# Substitutions in an antibody Fv against a cyclin-dependent kinases regulatory subunit

The target is the cyclin-dependent kinases regulatory subunit from Mesangiospermae.

Target sequence: MGQIQYSEKYFDDTYEYRHVVLPPDVAKLLPKNRLLSENEWRAIGVQQSRGWVHYAIHRPEPHIMLFRRPLNYQQQQENQAQQAMLAK

Starting Fv, with heavy (HC) and light (LC) chains each numbered sequentially: VH: QVQLQQSGPRLVRPSQTLSLTCAISGDSRSIRRYIWSWIRQSPSRGLEWLGRTQVGSSRRDDYAVSVKSRITVNPDTSRNQFTLQLNSVTPEDTALYYCARLGFIPFSPYHYFAYWGQGTLVTVSS VL: QSALTQPASVSGSPGQSITISCTGTSSDIGSIYGISWYQQHPDKAPKVLLYELTKRASGVSSRFSGSKSGNTASLTISGLQAEDQADYHCSSDTDGSKWVFGGGTKLTVL

Folding the sequences together gives this model.
Amino acid sequence: MGQIQYSEKYFDDTYEYRHVVLPPDVAKLLPKNRLLSENEWRAIGVQQSRGWVHYAIHRPEPHIMLFRRPLNYQQQQENQAQQAMLAK
Amino acid sequence: QVQLQQSGPRLVRPSQTLSLTCAISGDSRSIRRYIWSWIRQSPSRGLEWLGRTQVGSSRRDDYAVSVKSRITVNPDTSRNQFTLQLNSVTPEDTALYYCARLGFIPFSPYHYFAYWGQGTLVTVSS
Amino acid sequence: QSALTQPASVSGSPGQSITISCTGTSSDIGSIYGISWYQQHPDKAPKVLLYELTKRASGVSSRFSGSKSGNTASLTISGLQAEDQADYHCSSDTDGSKWVFGGGTKLTVL
């Protein structure tokens, strides 16, 4: 049976992006015509780091989930953690 | 406006290494943010994708099976350029070589070759 | 070998419509929605016309349109003009990391 496939990241000036290809048995679990919250897409088996937002539906191929998060998200999280440590 | 300017030799001897450079202007952060590719064209094979590089947080490269054992595509972020290195060339490698940048499509998982260099005709001959 | 099949040549008269086909016949085509079309005039680099099957690149005339039927993508050029005489190439973004091209089609405007 097919597995969930994760694309490599790609970028524009604002966001980093990734798409996830669901096999048919997982794709059946997608709600029709709506975006999933983080808890919802984790519940169907999508596994990735924090900050990813299911931002769009690719209408011709709804089994492909489109994700994005702010550019340099991991660096921003590291900076915030370092700032919190220093503020103590 | 993004512009891709190619440079490199036009004649290479068999068994030598073909090296081409693609310099990017019009986008100061370009090399780190996009997928960069080499494509060649010959009368017998038409357009042929050769390989690509993406710098990102960790470098990712993929190459066409036909050249995988001989090809390297190298980004140079300090000079905002990337190179093609094709080892052990034969006359079959004679072609017009292009560099290209992939374009992003909103709300889509697909990419296309949005920007192309001017092309460099490379002849491999004794 | 090309994973995408195009006719070697097509011809038409000014004002007519012509269609160029691009057929994926193997596992090398990932999705027909990953098809792009490029125009190439003699001694010029290719230029993108359409991406994602039907979407026109910036500045491309609405005379160029894309469509599909089954596993065949088609480029249609309506109101054919002399400057449309060029080579046309389709490509497929197979899995986000690799690309294939069709063999190319020479369009002659008679």

All structures and outcomes here come from computation rather than measurement.

## Variant 1: HC R33->Y and LC Y33->L

With HC R33->Y and LC Y33->L, predicted binding deteriorates relative to the starting design. HC R33, in CDR-H1, forms a salt bridge with target D13 and a hydrogen bond to the backbone of target D12. LC Y33, in CDR-L1, rests against target P60 and E61. The variant cannot be placed reliably on the target, and neither substitution can be blamed alone. The start remains the running best.

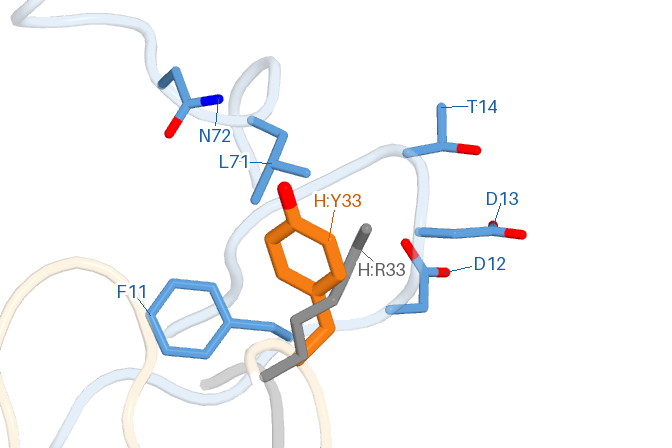
HC R33->Y near target D12 and D13, with the old side chain gray, the new one orange and target residues blue. These views use one predicted model apiece and draw its polar contacts as dashes; some don't hold up in repeat predictions, and the text doesn't count them.

## Variant 2: HC Y110->F

When HC Y110->F is introduced into the running best, modelled binding is weakened. This CDR-H3 tyrosine lies against target H58 and hydrogen-bonds to target E61. Phenylalanine keeps the ring but lacks the hydroxyl, which suggests that the hydrogen bond matters, although no dependable structure confirms this.

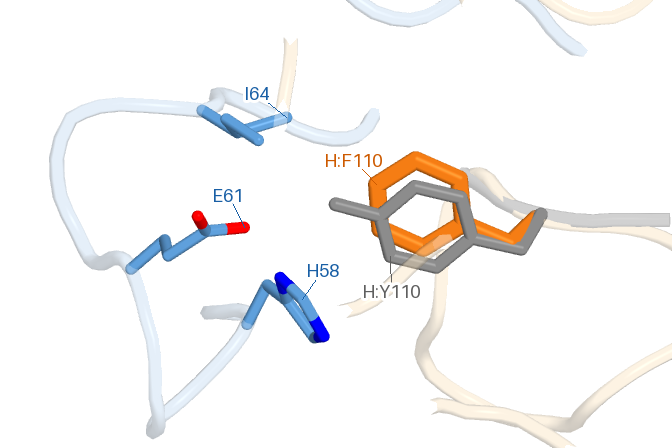
HC Y110->F beside target H58, E61 and I64.

## Variant 3: LC Y33->P

Predicted affinity following LC Y33->P turns out lower. Proline is unlikely to cover target P60 and E61 as tyrosine's broad ring does, and it may also bend CDR-L1. The model is too uncertain to separate these possibilities.

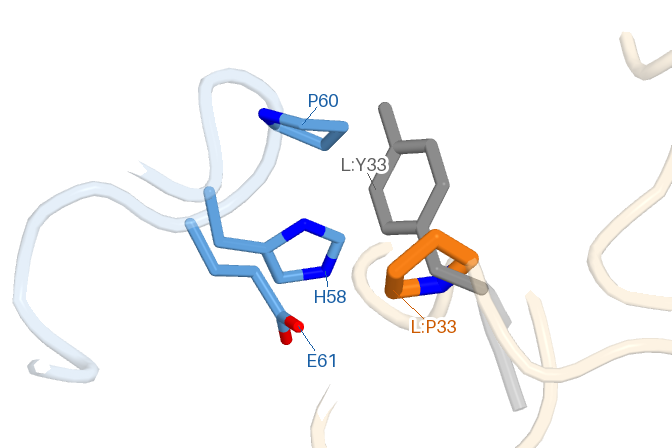
LC Y33->P with target H58, P60 and E61.

## Variant 4: HC F104->L and HC S108->G

The computed effect of HC F104->L and HC S108->G on binding is negative. In CDR-H3, HC F104 nestles against target Y10 and Y17, while HC S108 only grazes target Y10, H58 and L66. Leucine may fit the aromatic pair less well, or glycine may loosen the loop, but the new contacts are unresolved.

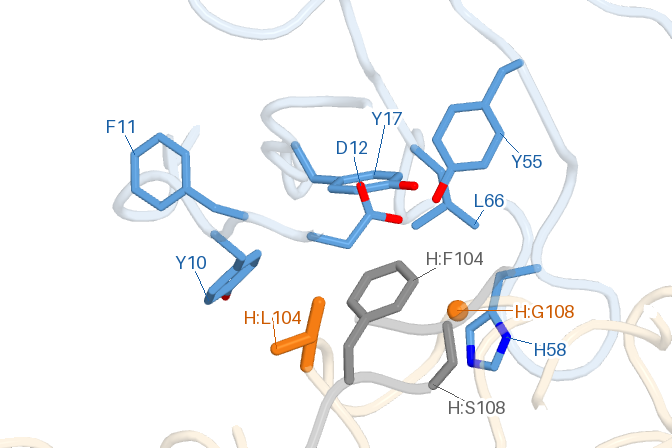
HC F104->L and HC S108->G among target Y10, Y17, H58 and L66.

## Variant 5: LC D95->L

The verdict on LC D95->L is greatly improved predicted binding. The aspartate, in CDR-L3, has no lasting contact with the target, whereas leucine settles against target H19 on a strand. A carboxylate is costly to strip of water, so a nonpolar side chain probably suits the surface of this histidine better. This variant becomes the running best.

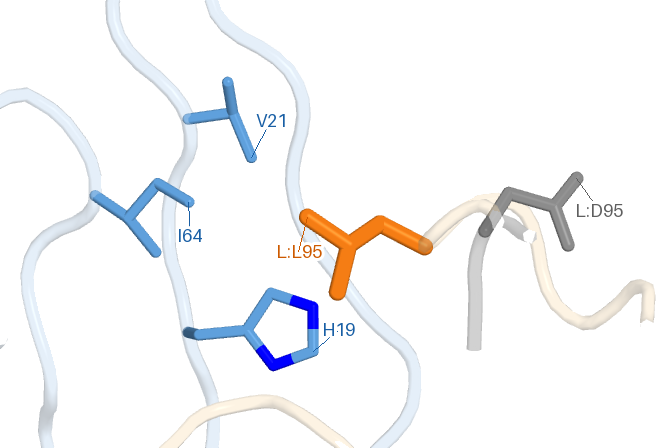
LC D95->L beside target H19, V21 and I64.

## Variant 6: HC R33->K, HC Q54->W and HC P109->N

With HC R33->K, HC Q54->W and HC P109->N, predicted binding deteriorates sharply. In the running best, HC R33 pairs with target D13, HC Q54 in CDR-H2 touches target F11, and HC P109 in CDR-H3 sits among target H19, H58, I64 and L66. No trustworthy arrangement emerges for the variant. Putting a polar amide in proline's partly hydrophobic seat is a plausible cause, though the other substitutions may contribute.

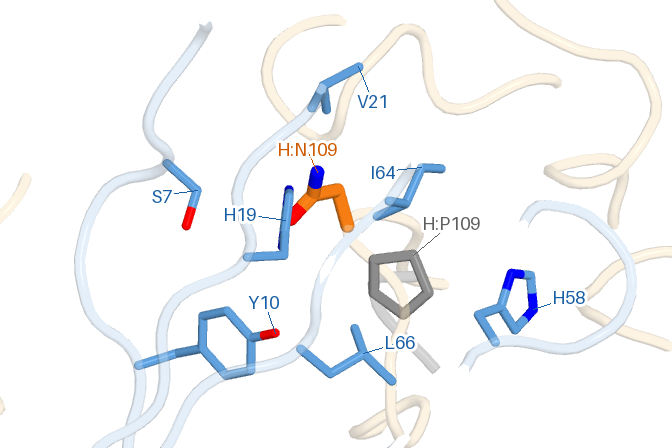
HC P109->N near target H19, H58, I64 and L66, with the variant laid onto the earlier design's pose.

## Variant 7: HC Y110->F

When HC Y110->F is introduced into the running best, which now carries LC L95, modelled binding is severely weakened. The tyrosine still contacts target H58 and hydrogen-bonds to target E61, and the phenylalanine variant again lacks a reliable placement. Losses in two backgrounds strengthen the inference that the hydroxyl is important.

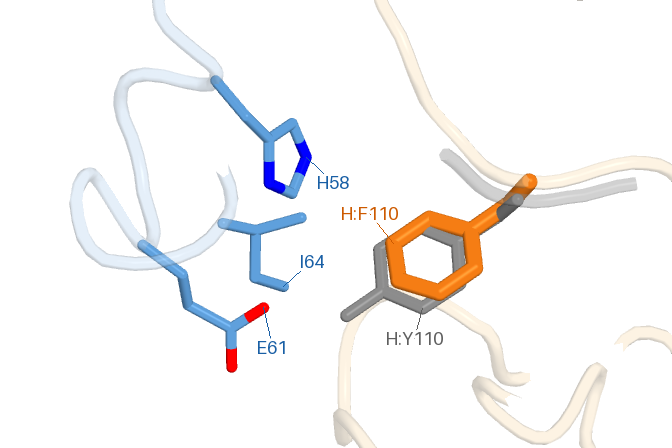
HC Y110->F with target H58, E61 and I64.

## Variant 8: HC Q54->L, HC F104->Y and HC P109->K

Predicted affinity following HC Q54->L, HC F104->Y and HC P109->K turns out much lower. HC Q54 normally meets target F11, and HC F104 meets target Y10 and Y17; where their replacements lie is uncertain. Lysine in place of HC P109 could bring a charge against target I64 and L66. Both variants lacking this proline fare very poorly, but both also alter HC Q54, so its role is not isolated.

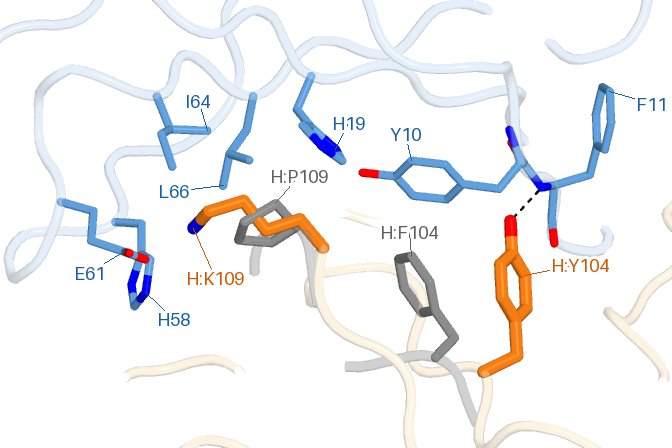
HC P109->K and HC F104->Y among target Y10, H19, H58, I64 and L66.

## Variant 9: HC H111->V

The computed effect of HC H111->V on binding is strongly negative. This CDR-H3 histidine leans on target Y10, while valine makes no persistent contact. The short, branched side chain probably lacks the reach and flat face needed to meet the tyrosine ring.

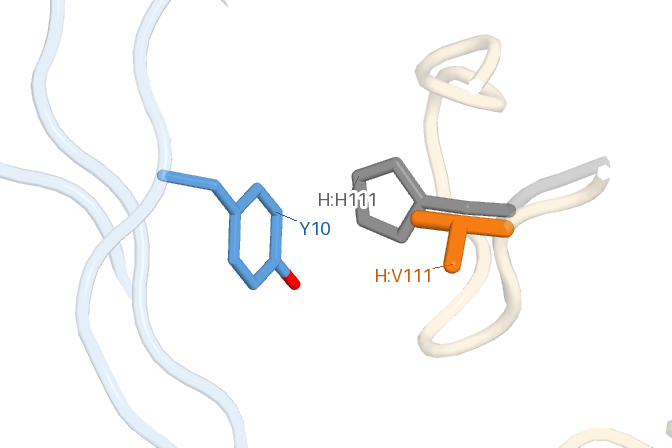
HC H111->V beside target Y10.

## Variant 10: HC R52->N, HC R59->D and LC Y33->F

The verdict on HC R52->N, HC R59->D and LC Y33->F is worsened predicted binding. In CDR-H2, HC position 52 loses a faint contact with target E8, and HC position 59 trades a salt bridge to that glutamate for a glancing approach by a like charge. LC F33 preserves the contacts with target P60 and E61, but LC L95 loses its packing against target H19. The charge reversal is a likely contributor, though it is not tested alone.

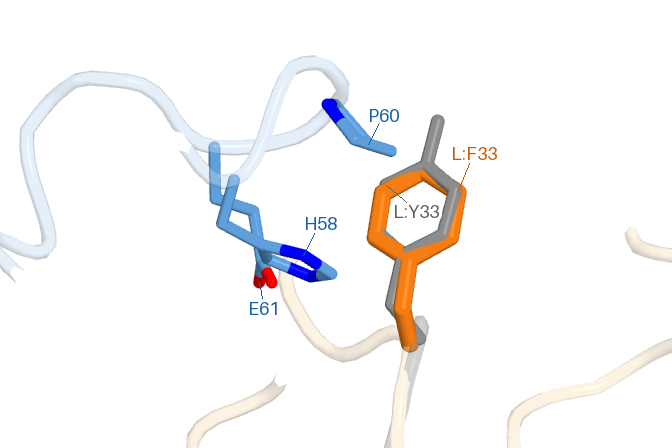
LC Y33->F with target H58, P60 and E61.

## Variant 11: HC R33->W and HC F107->Y

With HC R33->W and HC F107->Y, predicted binding improves. Tryptophan gives up the salt bridge to target D13 but spreads across target F11, D12, D13 and L71. HC Y107, in CDR-H3, meets target Y55 and A56 as phenylalanine does. Elsewhere, HC Q54 bonds to the backbone of target F11, HC S57 touches that residue, and LC L95 gains a backbone hydrogen bond with target H19.

Broader packing around target F11 seems to outweigh the lost ion pair. Both substitutions enter the running best.

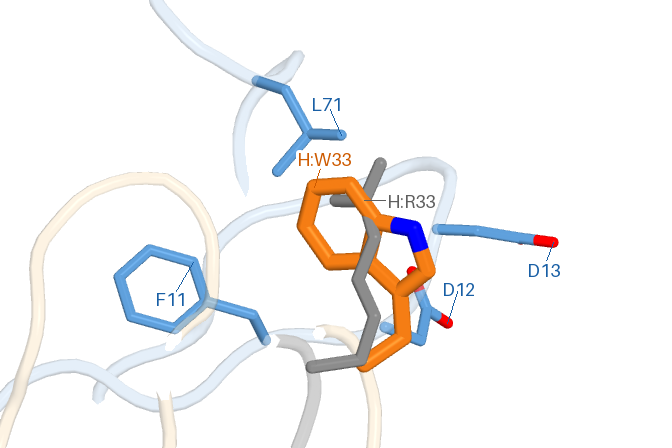
HC R33->W beside target F11, D12, D13 and L71.

## Variant 12: HC S58->D, HC S108->T and LC L95->I

When HC S58->D, HC S108->T and LC L95->I are introduced, modelled binding is greatly weakened. HC S58 only brushes target K9 and F11; aspartate gains a backbone hydrogen bond with target E8 but brings two negative charges together. HC position 108 stays marginal, and LC I95 loses both of leucine's contacts with target H19.

New contacts from HC P106 and Y107 come with losses at HC W33 and Q54. Repulsion and isoleucine's different branching could each contribute to the decline.

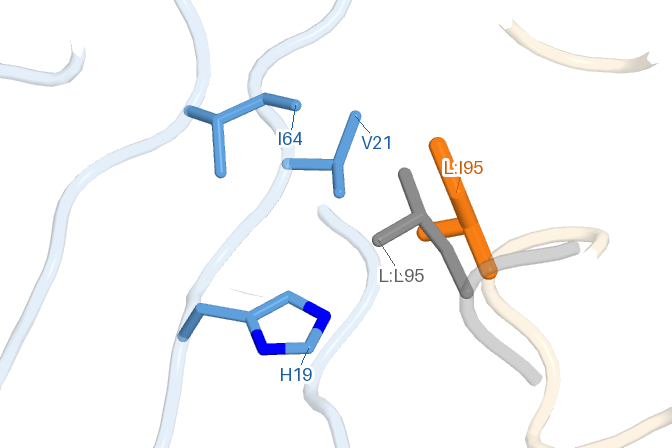
LC L95->I near target H19, V21 and I64.

## Variant 13: HC G56->Y and HC Y110->H

Predicted affinity following HC G56->Y and HC Y110->H turns out lower. HC Y56, in CDR-H2, reaches target F11 and L71, where glycine offers almost no contact. HC H110 keeps a hydrogen bond to target E61 but no longer lies against target H58. HC W33 also loses its packing with target F11, and LC L95 shifts its packing from target H19 to I64. Either the smaller ring at HC position 110 or crowding near target F11 may be responsible.

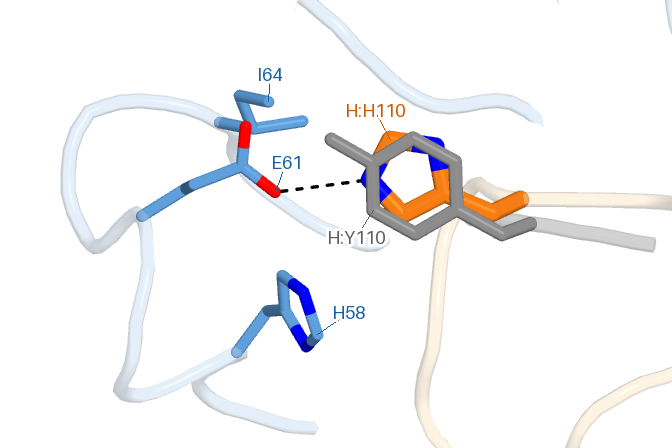
HC Y110->H beside target H58, E61 and I64.

## Variant 14: HC W33->R

The computed effect of HC W33->R on binding is strongly negative. Arginine only skims the four target residues that tryptophan covers, and the contacts gained in variant 11 by HC Q54, HC S57 and LC L95 disappear. Because HC Y107 stays, this variant isolates the advantage of tryptophan over arginine. Despite its two aspartates, this target loop appears to reward packing more than a complementary charge here.

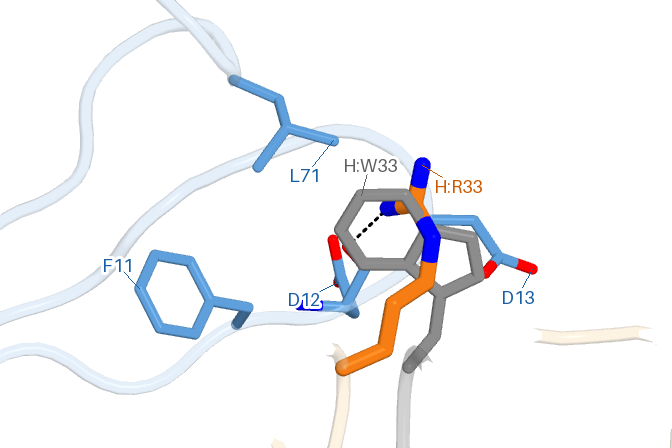
HC W33->R with target F11, D12, D13 and L71.

## Variant 15: HC W33->R and HC G56->A

The verdict on HC W33->R with HC G56->A is much worse predicted binding. Alanine adds a contact with target F11, but arginine again scarcely reaches the loop, and the same three supporting contacts vanish. One methyl group apparently cannot make up for the missing indole.

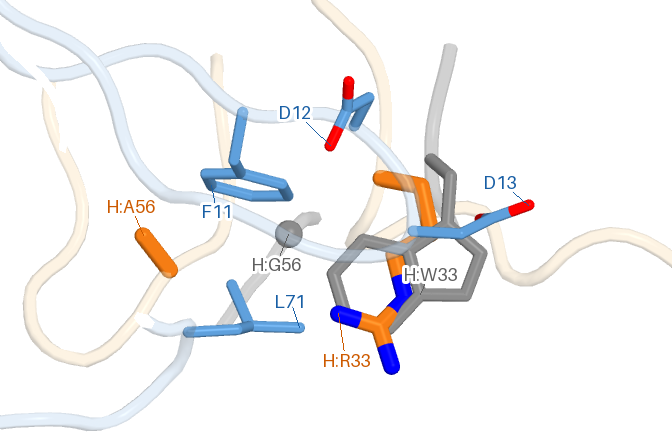
HC W33->R and HC G56->A near target F11, D12, D13 and L71.

## Variant 16: HC R29->S and HC Y107->S

With HC R29->S and HC Y107->S, predicted binding persists essentially unchanged. HC position 29, in CDR-H1, loses a salt bridge to target D13. HC position 107 exchanges packing against target Y55 and A56 for a backbone hydrogen bond with target H58. Among other shifts, HC Q54 moves its hydrogen bond from target F11 to K9. Neither replaced side chain seems essential, although gains may be offsetting losses. The running best remains variant 11.

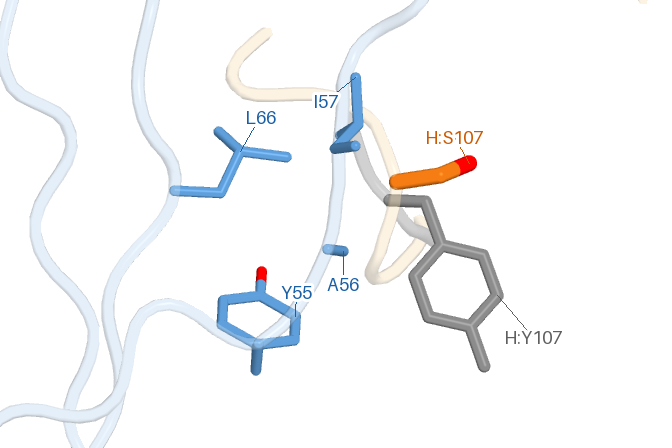
HC Y107->S beside target Y55, A56, I57 and L66.

## Variant 17: HC R29->S and HC W33->R

When HC R29->S and HC W33->R are introduced, modelled binding is severely weakened. The salt bridge from HC R29 to target D13 goes, as does tryptophan's broad contact with target F11, D12, D13 and L71. In light of variants 14 and 16, losing the tryptophan probably explains most of the drop.

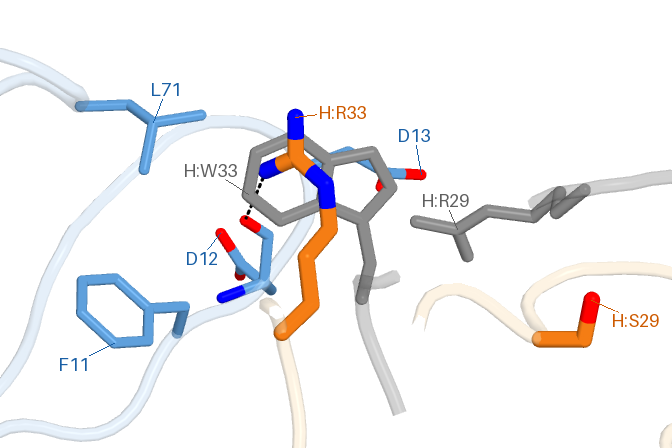
HC W33->R and HC R29->S with target F11, D12, D13 and L71.

## Variant 18: HC W33->L, HC R52->K and HC Y107->G

Predicted affinity following HC W33->L, HC R52->K and HC Y107->G turns out higher. Of tryptophan's four partners, leucine retains only target F11. Neither residue at HC position 52 holds a steady contact, so contacts do not explain any part it plays. HC G107 replaces ring packing with a backbone hydrogen bond to target Y55, while HC F104 reaches target F11 and HC P106 reaches target Y17.

HC Q54 switches its hydrogen bond to target K9, and the contacts added by HC S57 and LC L95 in variant 11 lapse. Glycine may let CDR-H3 settle closer, but no single substitution can take the credit. All three are carried forward.

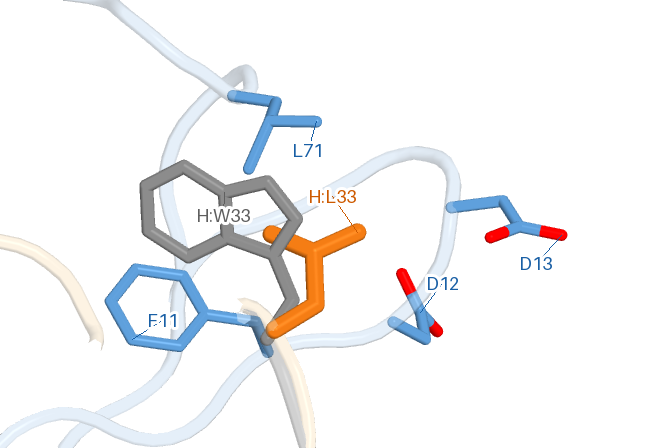
HC W33->L near target F11, D12, D13 and L71, with the old binder laid onto the new pose.

## The design with HC R33->L, HC R52->K, HC F107->G and LC D95->L

Variant 18 is the best overall. Its interface is modelled with confidence, and its predicted binding is far better than that of the start.

Final sequences: VH: QVQLQQSGPRLVRPSQTLSLTCAISGDSRSIRLYIWSWIRQSPSRGLEWLGKTQVGSSRRDDYAVSVKSRITVNPDTSRNQFTLQLNSVTPEDTALYYCARLGFIPGSPYHYFAYWGQGTLVTVSS VL: QSALTQPASVSGSPGQSITISCTGTSSDIGSIYGISWYQQHPDKAPKVLLYELTKRASGVSSRFSGSKSGNTASLTISGLQAEDQADYHCSSDTLGSKWVFGGGTKLTVL

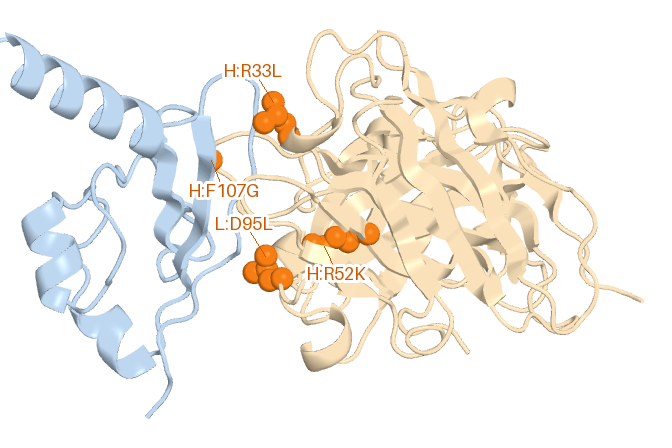
The whole final complex, with the target pale blue, the binder pale orange and side chains that differ from the start as orange spheres.

## What this target wants from a binder

The predictions favor a ring-rich CDR-H3 at the center of the interface. HC F104 and H111 meet target Y10, with HC F104 also covering target F11 and Y17. HC P109 sits among target H19, H58, I64 and L66. HC Y110 supplies both a ring for target H58 and a hydroxyl for target E61.

Around this core, they favor leucine at LC position 95 for target H19, and nonpolar packing against target F11 from HC position 33, whether by tryptophan or, in the final combination, leucine. LC Y33 is best retained against target P60 and E61, whereas HC position 107 can do without a ring. Polar contacts, not tested directly, complete the model: HC R60 with target E8, HC Y34 with target D13, LC S31 with target E61 and LC E52 with target H58.

The clearest choices to avoid are arginine at HC position 33, phenylalanine at HC 110, valine at HC 111, proline at LC 33 and aspartate at LC 95. Less certainly, because the evidence comes from combined substitutions, the predictions disfavor polar or charged replacements for HC P109, isoleucine at LC 95 and acidic side chains near target E8.